An aspartate, with an arginine as its neighbour, sits on the helical surface where this antibody Fv meets its target, an ESAT-6-like protein from Streptococcus. All structures here are generated by a model, and all effects on binding are predicted from those structures rather than measured.

Target sequence: MAEISLSPEQLTSQAAVYSNARDQIEAAIQTVNTANGEMQAHWKGSAFQSYLEQYQQLHGDVVKFQELLSSINQQLVSYANTVSERDTADANSFGFKG

Starting Fv: VH: QVQLQESGPGLVKPSETLSLTCTVSGFSVTLAHVHWVRQAPGKGLEWLGVIYSAGNTHYNTPFTSRLTISVDTSKNQFSLKLSSVTAADTAVYYCARGDFGAFDHWGQGTLVTVSS VL: EIVLTQSPDFQSVTPKEKVTITCRASQSIYGYLHWYQQKPDQSPKLLIKHASELESGIPSRFSGSGSGTDFTLTINSLEAEDAATYYCQQNYAYPFTFGQGTKLEIK

Backbone model:
């Protein structure tokens, strides 16, 4: 048995996990950006500037990850709607069994 | 279609608590985050704070002791409470949906006047 | 706190001309800068996000540029309906802040 058997409610619940993770990452990014700004005001060393460059280079990848989480959320919601529609159609088709 | 609508009393007495709600449609309160922004008459925009979909909040520094932003998932609503108000809190209050830190949808705004 | 300073505060402009509004940040905010239009008695409307990305539904005569500390909003051929107040906003660091606004009027 390799098939996934999740209800529309379970799929919608799982979708929320991804949107919540996206938002938690956004809040963490804002916190780190705030700390970096405060550090930049007080630290002039080359090591900190190298850190800021590395951080900025990776930031684009983090945004792409957040976009992926949003896409997975949307796909799971769409699939939940499809499963709900299919289950309704199947119930109507199997009237003699029910 | 995404919509936000602020509501609450238009007049609040000094020292009392300003209480507003933001009713949303076209998205779930559990799947998005909302910012509150205000604008005193004839003045610019001032960010008040945010509530993220996980329920965590961050407030602008002058408001950390007076501001509470919350969500009621059963009513599909965000709420703002600002305690101990003065005339300086007279403003139009907006709720706005955030998208990577840009505010892509705004409510109409509601004017709150603080006056005795 | 990051201060955003817009220039000019006010500008009276002839239709069809190019208009440039600037926003300067008190520290680098990289590309975390957004532009809004607000007409009298209306909510702000997002025009440009992340310094240069045109929001869906916004006319292509609007464009944004810049990074770091210096940012520009450009209206390439001003229309009468563009008379409004324009605000920049940063979300690089808490607290999020807005510029003081630039009011455009039509001559």
């Amino acid at each position: 048995m390799a098939e996934i058997s999740l209800s529309p409610e379970q799929l919608t619940s799982q979708a929320a996990v991804y949107s919540n993770a996206r938002d938690q990452i956004e809040a963490a990014i804002q916190t780190v950006n705030t700390a970096n700004g405060e550090m930049q005001a007080h630290w002039k060393g080359s090591a900190f500037q190298s850190y800021l460059e590395q951080y900025q280079q990776l930031h684009g990848d983090v945004v792409k990850f957040q976009e992926l989480l949003s896409s997975i959320n949307q796909q799971l919601v769409s699939y939940a709607n499809t499963v709900s529609e299919r289950d309704t159609a199947d119930a109507n088709s199997f009237g003699f069994k029910g | 279609q995404v919509q936000l609508q602020e509501s609450g009393p238009g007049l609040v007495k000094p020292s009392e608590t300003l209480s507003l709600t933001c009713t949303v449609s076209g998205f779930s309160v559990t799947l998005a985050h909302v910012h509150w922004v205000r604008q005193a008459p004839g003045k610019g925009l001032e960010w008040l704070g945010v509530i993220y979909s996980a329920g965590n909040t961050h407030y602008n520094t002058p408001f950390t002791s007076r501001l509470t932003i919350s969500v009621d998932t059963s009513k599909n609503q965000f709420s703002l409470k600002l305690s101990s108000v003065t005339a300086a809190d007279t403003a139009v209050y907006y709720c706005a949906r955030g998208d990577f830190g840009a505010f892509d949808h705004w409510g109409q705004g509601t004017l709150v006047t603080v006056s005795s | 706190e990051i201060v955003l300073t817009q220039s000019p505060d006010f500008q009276s402009v002839t239709p069809k001309e190019k208009v440039t509004i600037t926003c300067r940040a008190s520290q680098s905010i990289y590309g975390y800068l957004h532009w809004y239009q607000q007409k009298p008695d209306q909510s702000p409307k997002l025009l440009i996000k992340h310094a240069s990305e045109l929001e869906s539904g916004i006319p292509s005569r609007f464009s944004g540029s810049g990074s770091g500390t210096d940012f520009t909003l450009t209206i390439n051929s001003l229309e009468a309906e563009d008379a409004a107040t324009y605000y920049c906003q940063q979300n690089y660091a808490y607290p999020f802040t807005f510029g003081q606004g630039t009011k455009l009027e039509i001559k």

Numbering runs sequentially along each chain, without an antibody scheme, and binder residues are marked VH or VL. The aspartate is target Asp23, contacted at the start by VH His33, Tyr52 and Ser53. Further along the helix, CDR-L3 covers target Gln30, Asn33 and Thr34. On another helical stretch, CDR-L1 reaches target Gln56 and His59, and CDR-H3 reaches Gln66 and Glu67. Each mutant is built on and compared with the reference, the best design so far, which is initially the starting Fv.

The first mutant has phenylalanine in place of VH His33, a CDR-H1 residue that lies against target Asp23 and hydrogen-bonds to it. Its affinity is estimated to be far lower than that of the reference. No reliable pose emerges, but a plausible reason is that phenylalanine offers the carboxylate no hydrogen-bond donor.

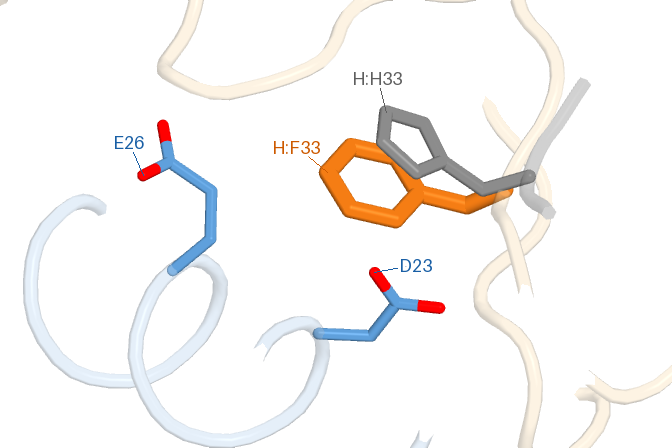
Phenylalanine (orange) in place of VH His33 (gray), with target Asp23 and Glu26 in blue. Each close-up shows one of several predicted models, with close polar atoms joined by dashes; the description keeps to bonds found in a majority of the models.

Next come aspartate in place of VH Ser53 and phenylalanine in place of VL Tyr92. The serine, in CDR-H2, hydrogen-bonds to target Asn20 and Asp23; the tyrosine, in CDR-L3, meets target Asn33 through packing and a backbone hydrogen bond. In this mutant, the predicted interaction is greatly weakened. The pose is uncertain. Repulsion between the new carboxylate and target Asp23 is a reasonable suspect, though the two mutations cannot be separated.

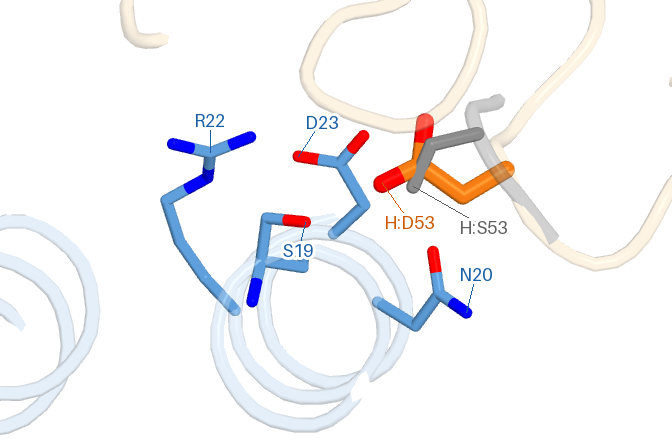
Aspartate in place of VH Ser53, laid onto the reference pose beside target Asn20, Arg22 and Asp23.

Glycine in place of VH Ser53 changes that same partner of target Asn20 and Asp23 on its own. This mutant is predicted to be a worse binder than the reference. Its contacts cannot be assigned with confidence. Losing the hydroxyl probably costs hydrogen bonding, and glycine may also loosen the loop.

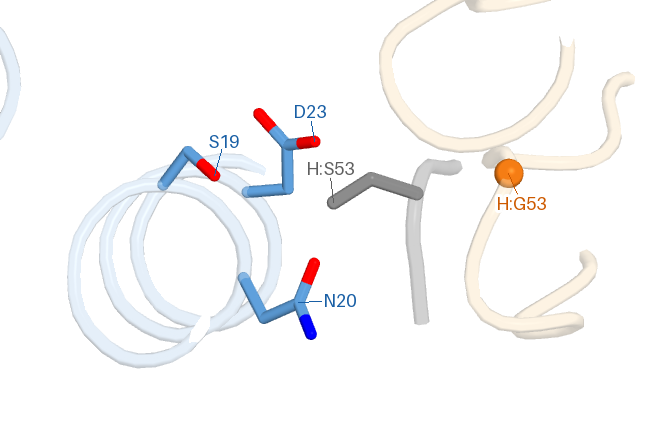
Glycine in place of VH Ser53, with target Ser19, Asn20 and Asp23.

Another mutant combines histidine in place of VH Tyr52, which rests against target Asp23 and Ala27, with tyrosine in place of the hydrogen-bonding VH Ser53. When you put both into the binder, computed affinity falls sharply. There is no dependable pose to inspect. A large ring may not fit where serine sits, and histidine may pack less well than tyrosine; either or both could matter.

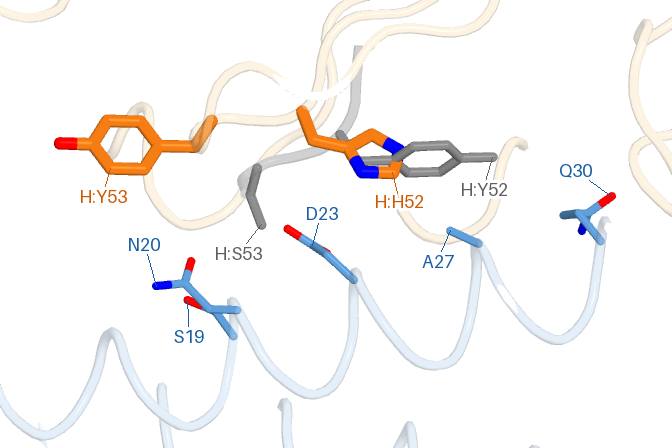
Histidine in place of VH Tyr52 and tyrosine in place of VH Ser53, near target Asn20, Asp23 and Ala27.

Phenylalanine in place of VH Tyr52 removes the hydroxyl from the ring lying over target Asp23 and Ala27. Affinity is estimated to be far below that of the reference, and the model settles on no convincing pose. The hydroxyl appears to matter, although the starting contacts, which show only packing here, do not explain why.

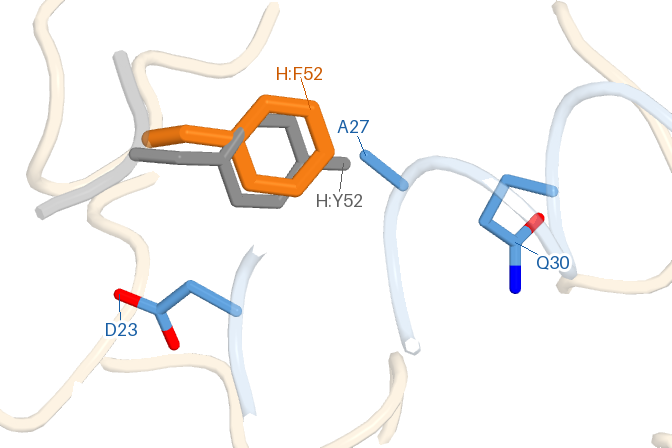
Phenylalanine in place of VH Tyr52, with target Asp23, Ala27 and Gln30.

In CDR-L1, the next mutation is tryptophan in place of VL Tyr30, whose ring leans on target Gln56. The modelled interaction is strengthened, and this mutant becomes the reference. Tryptophan spans target Tyr55, Gln56 and His59, suggesting that its larger ring covers this partly aromatic patch better. Elsewhere, VH Tyr52 gains a hydrogen bond to target Gln30, as does VH Asn56 to target Gln24. VH Phe100 trades target Glu67 for Arg22, and VH Leu31 loses its backbone bond to that arginine.

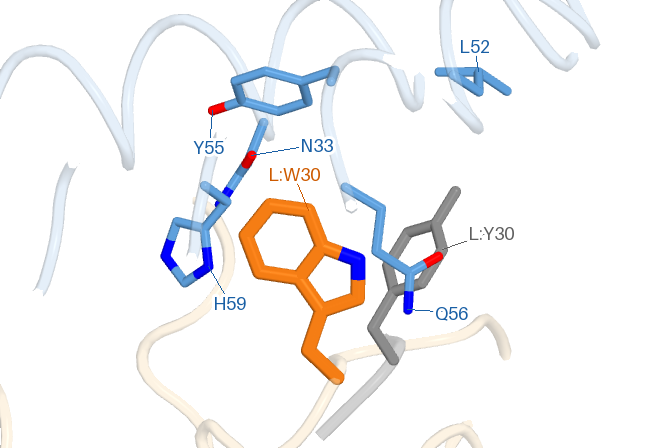
Tryptophan in place of VL Tyr30, with target Tyr55, Gln56 and His59.

Histidine in place of VH Gly101 is paired with leucine in place of VL Asn91. The glycine, in CDR-H3, grazes target Glu26, while the asparagine has a backbone hydrogen bond to target Gln30. The mutant is expected to bind less well than the reference. Leucine keeps the backbone bond and histidine only brushes target Glu26 and Gln30, but hydrogen bonds from VH Asn56 to target Gln24 and VL Tyr94 to target Gln30 disappear. Either mutation may disturb the seating of the loops.

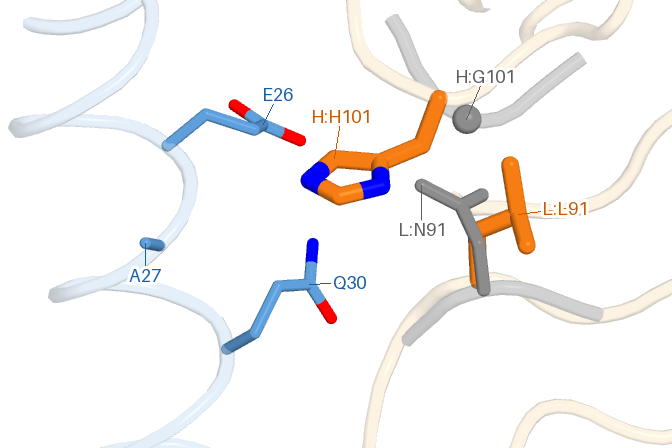
Histidine in place of VH Gly101 and leucine in place of VL Asn91, near target Glu26, Ala27 and Gln30.

Asparagine in place of VH Tyr52 replaces a residue that now hydrogen-bonds to target Gln30 as well as covering Asp23 and Ala27. With this mutation, predicted affinity drops steeply. The pose is unreliable, but together with the phenylalanine result this suggests that the position needs both a ring and a hydroxyl at tyrosine's reach.

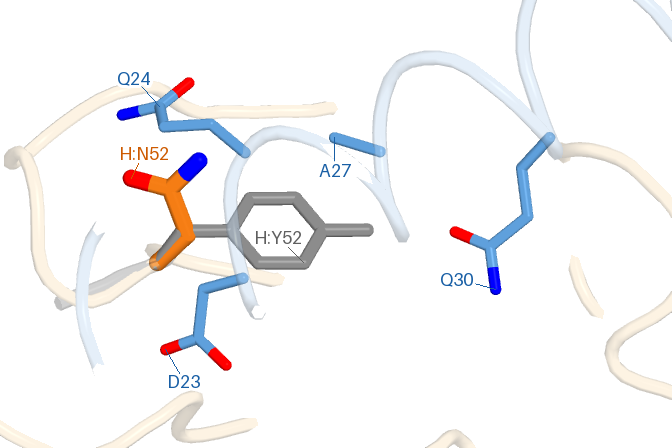
Asparagine in place of VH Tyr52, laid onto the reference pose with target Asp23, Gln24, Ala27 and Gln30.

Tyrosine in place of VH His58 alters a CDR-H2 position with no steady hold on the target. The mutant's affinity is estimated to be much lower than the reference's. Tyrosine makes only glancing contact with target Thr31, while VH Leu31 leaves target Ala16, and VH His33 and Asn56 lose their hydrogen bonds to target Asp23 and Gln24, respectively. The larger ring may act indirectly, shifting how VH sits on the helix.

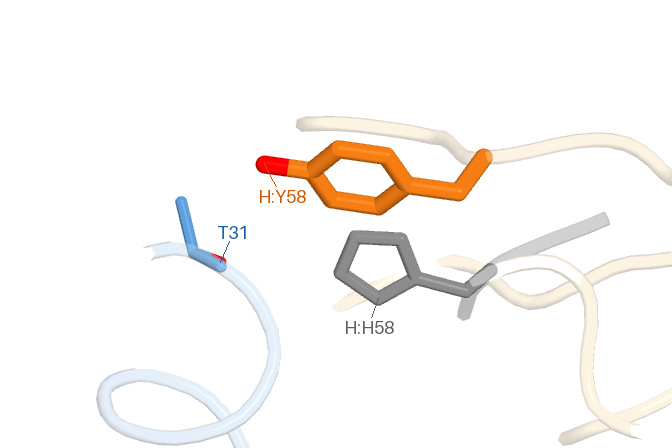
Tyrosine in place of VH His58, with target Thr31.

The following mutant has glutamate in place of VH Thr30, which skims target Ser19 and Asn20, and tryptophan in place of VL Tyr92, the partner of target Asn33. The computed interaction is severely weakened, with no trustworthy pose. Extra negative charge near the acidic part of the helix or crowding around target Asn33 could be responsible; neither mutation is tested alone.

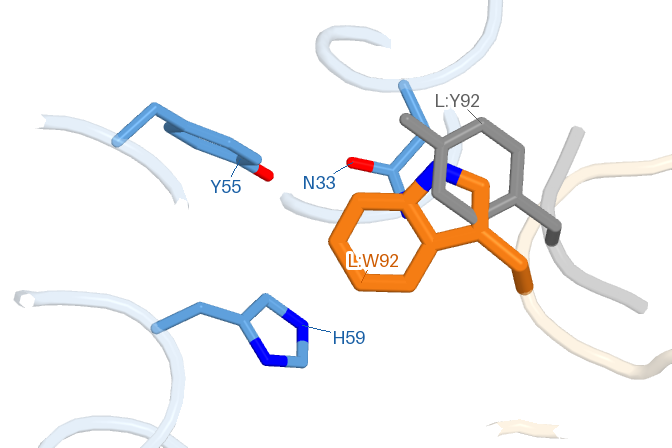
Tryptophan in place of VL Tyr92, with target Asn33, Tyr55 and His59.

Alanine in place of VH Phe100 replaces the CDR-H3 ring lying against target Arg22 and Gln66. This mutant is modelled as a worse binder than the reference. Alanine just reaches target Glu26. A methyl group is probably too small to cover the long side chains that the ring contacts across both helical stretches.

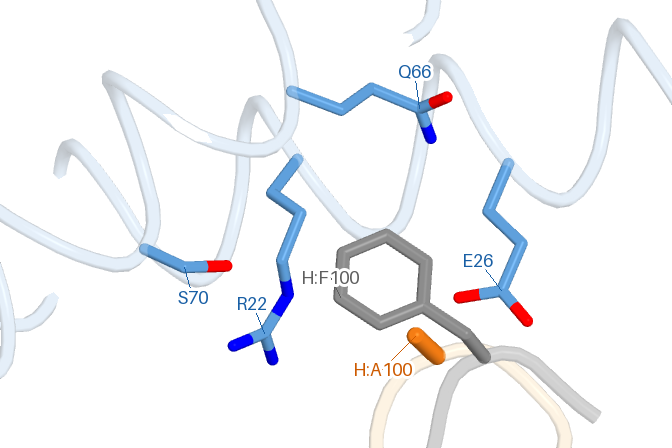
Alanine in place of VH Phe100, with target Arg22, Glu26, Gln66 and Ser70.

Isoleucine in place of VL Tyr94 changes a CDR-L3 residue that packs against target Gln30 and Thr31, hydrogen-bonds to Gln30 and makes a backbone bond to Thr34. When you put isoleucine here, predicted affinity falls. Only the backbone bond survives; VH Asn56 also loses target Gln24, and VL Ala93 loses target Asn33. The branched side chain apparently cannot supply tyrosine's flat surface or polar tip.

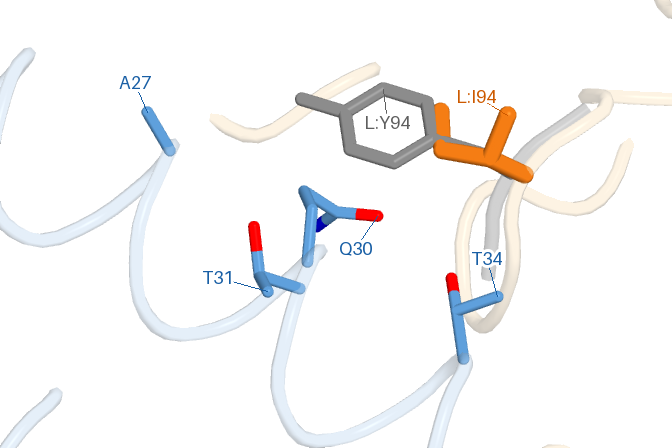
Isoleucine in place of VL Tyr94, with target Gln30, Thr31 and Thr34.

Glutamine in place of VH Gly98 adds a side chain at a CDR-H3 position without persistent target contact. Affinity is estimated to be higher than that of the reference, so the mutation is carried forward. Glutamine itself only grazes target Asp23. VH Leu31 gains packing against target Val17 and Asn20, and VH His33 moves its hydrogen bond from target Asp23 to Asn20, while VH Ser53 and Asn56 lose bonds to target Asp23 and Gln24. Filling space may help, but these mixed changes give no clear explanation.

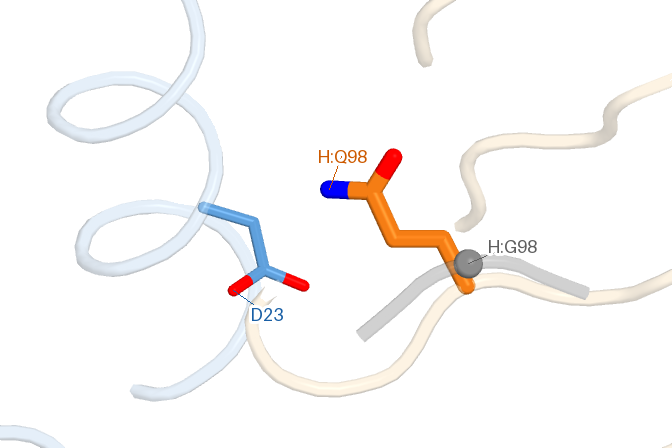
Glutamine in place of VH Gly98 near target Asp23, with the earlier binder laid onto the new pose.

Arginine in place of VL Tyr94 revisits the ring that now lies against target Gln30 and Thr34 and hydrogen-bonds to Gln30. In this mutant, the predicted interaction is weakened. Arginine keeps the backbone bond to target Thr34, but its packing and side-chain bond go to target Thr31, and neighbouring VL Ala93 loses target Thr34. As with isoleucine, leaving target Gln30 is a likely cost.

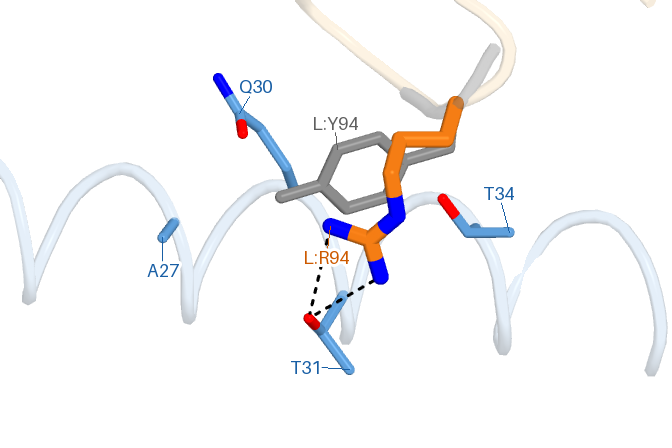
Arginine in place of VL Tyr94, with target Gln30, Thr31 and Thr34.

Leucine in place of VH Gln98 swaps a polar side chain, lightly touching target Asp23, for a nonpolar one. The mutant is predicted to be about as good a binder as the reference, which keeps glutamine. Leucine packs against target Asp23, while VH Leu31 loses target Val17 and VL Tyr94 loses its packing against target Thr34. Occupying this space may matter more than polarity.

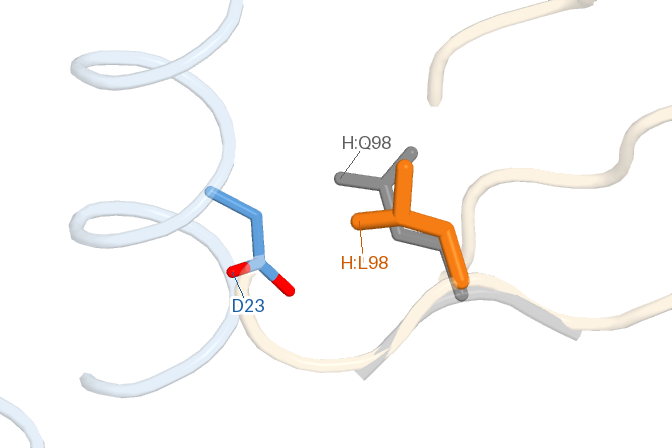
Leucine in place of VH Gln98, with target Asp23.

Lysine in place of VH Gly101 introduces a positive charge where glycine brushes target Asp23 and Glu26. When you make this mutation, computed affinity falls. Lysine finds no stable partner on the target despite the nearby acids. Target Glu26 exchanges its hydrogen bond with VL Asn91 for one with VL Tyr32, and CDR-H1 contacts shift. Consistent with the earlier histidine-containing mutant, the loop may have little room for bulk here.

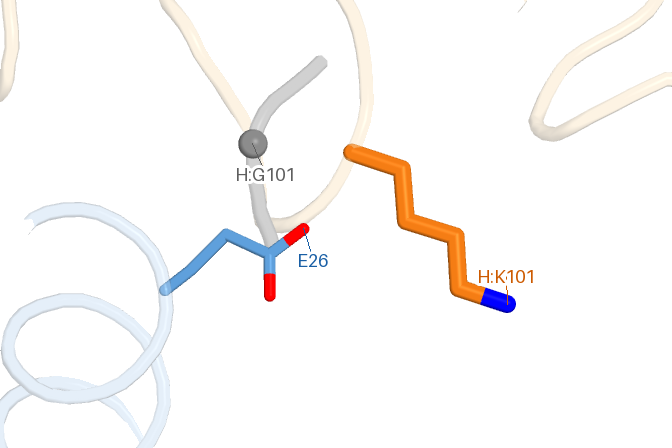
Lysine in place of VH Gly101, with target Glu26.

In CDR-H1, asparagine in place of VH Leu31 comes with threonine in place of VH His33. The leucine covers target Ala16, Val17 and Asn20; the histidine hydrogen-bonds to target Asn20 and rests against Asp23. Affinity is estimated to be higher than that of the reference, and both mutations are kept. Asparagine retains only target Ala16, while threonine and VH Gln98 both hydrogen-bond to target Asp23. VH Asn56 regains target Gln24, and VH Asp99 no longer sits close to the like charge of target Asp23, though VH Phe100 loses a backbone bond there. A better environment for that carboxylate may explain the gain, which belongs to the pair.

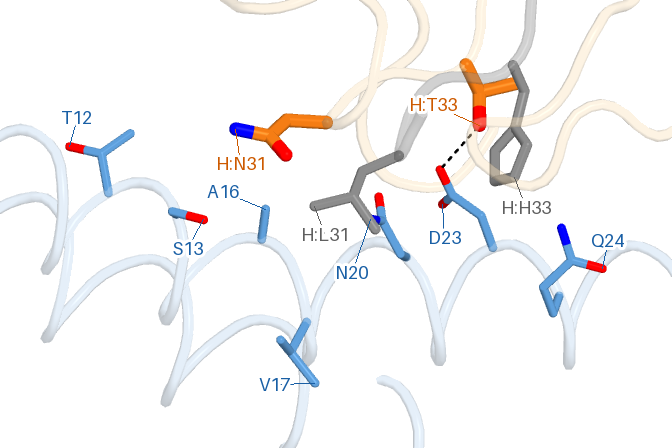
Asparagine in place of VH Leu31 and threonine in place of VH His33, with target Ala16, Val17, Asn20 and Asp23.

This mutant is the best design overall. It carries VL Trp30 and VH Asn31, Thr33 and Gln98, and is predicted to bind far better than the start, with a confidently modelled interface.

Final Fv: VH: QVQLQESGPGLVKPSETLSLTCTVSGFSVTNATVHWVRQAPGKGLEWLGVIYSAGNTHYNTPFTSRLTISVDTSKNQFSLKLSSVTAADTAVYYCARQDFGAFDHWGQGTLVTVSS VL: EIVLTQSPDFQSVTPKEKVTITCRASQSIWGYLHWYQQKPDQSPKLLIKHASELESGIPSRFSGSGSGTDFTLTINSLEAEDAATYYCQQNYAYPFTFGQGTKLEIK

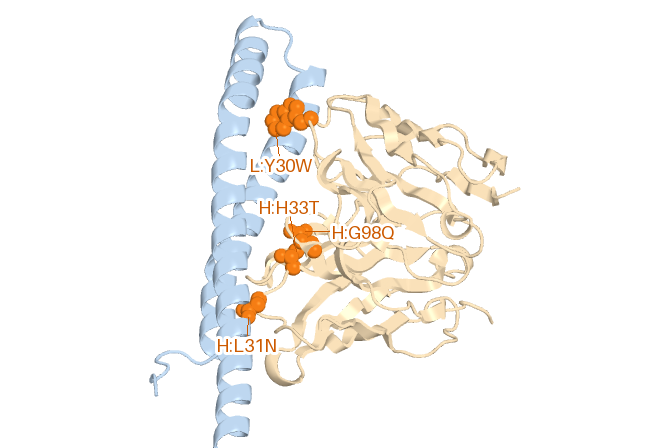
The final complex, with the target pale blue, the binder pale orange and side chains that differ from the start as orange spheres.

The predictions favor a binder that meets target Asn20 and Asp23 with neutral hydrogen-bond donors: a small hydroxyl at VH Ser53 and a polar side chain such as VH Thr33, tested together with Asn31. Beside them, VH position 98 prefers a medium-sized residue to glycine, with glutamine and leucine about equal. Negative charge has a partner in target Arg22, which forms a salt bridge with VH Asp99 in the final model.

Around this polar centre, the predictions favor aromatics: VL Trp30 over target Tyr55, Gln56 and His59, VH Phe100 against target Arg22 and Gln66, and tyrosines at VH 52 and VL 94 along the helix from target Ala27 to Thr34. They argue against replacing either tyrosine, against phenylalanine at VH 33 and tyrosine at VH 58, and against lysine, and possibly any bulk, at VH 101. Acidic or large residues at VH 53 also look unfavorable, though that evidence comes only from paired mutations.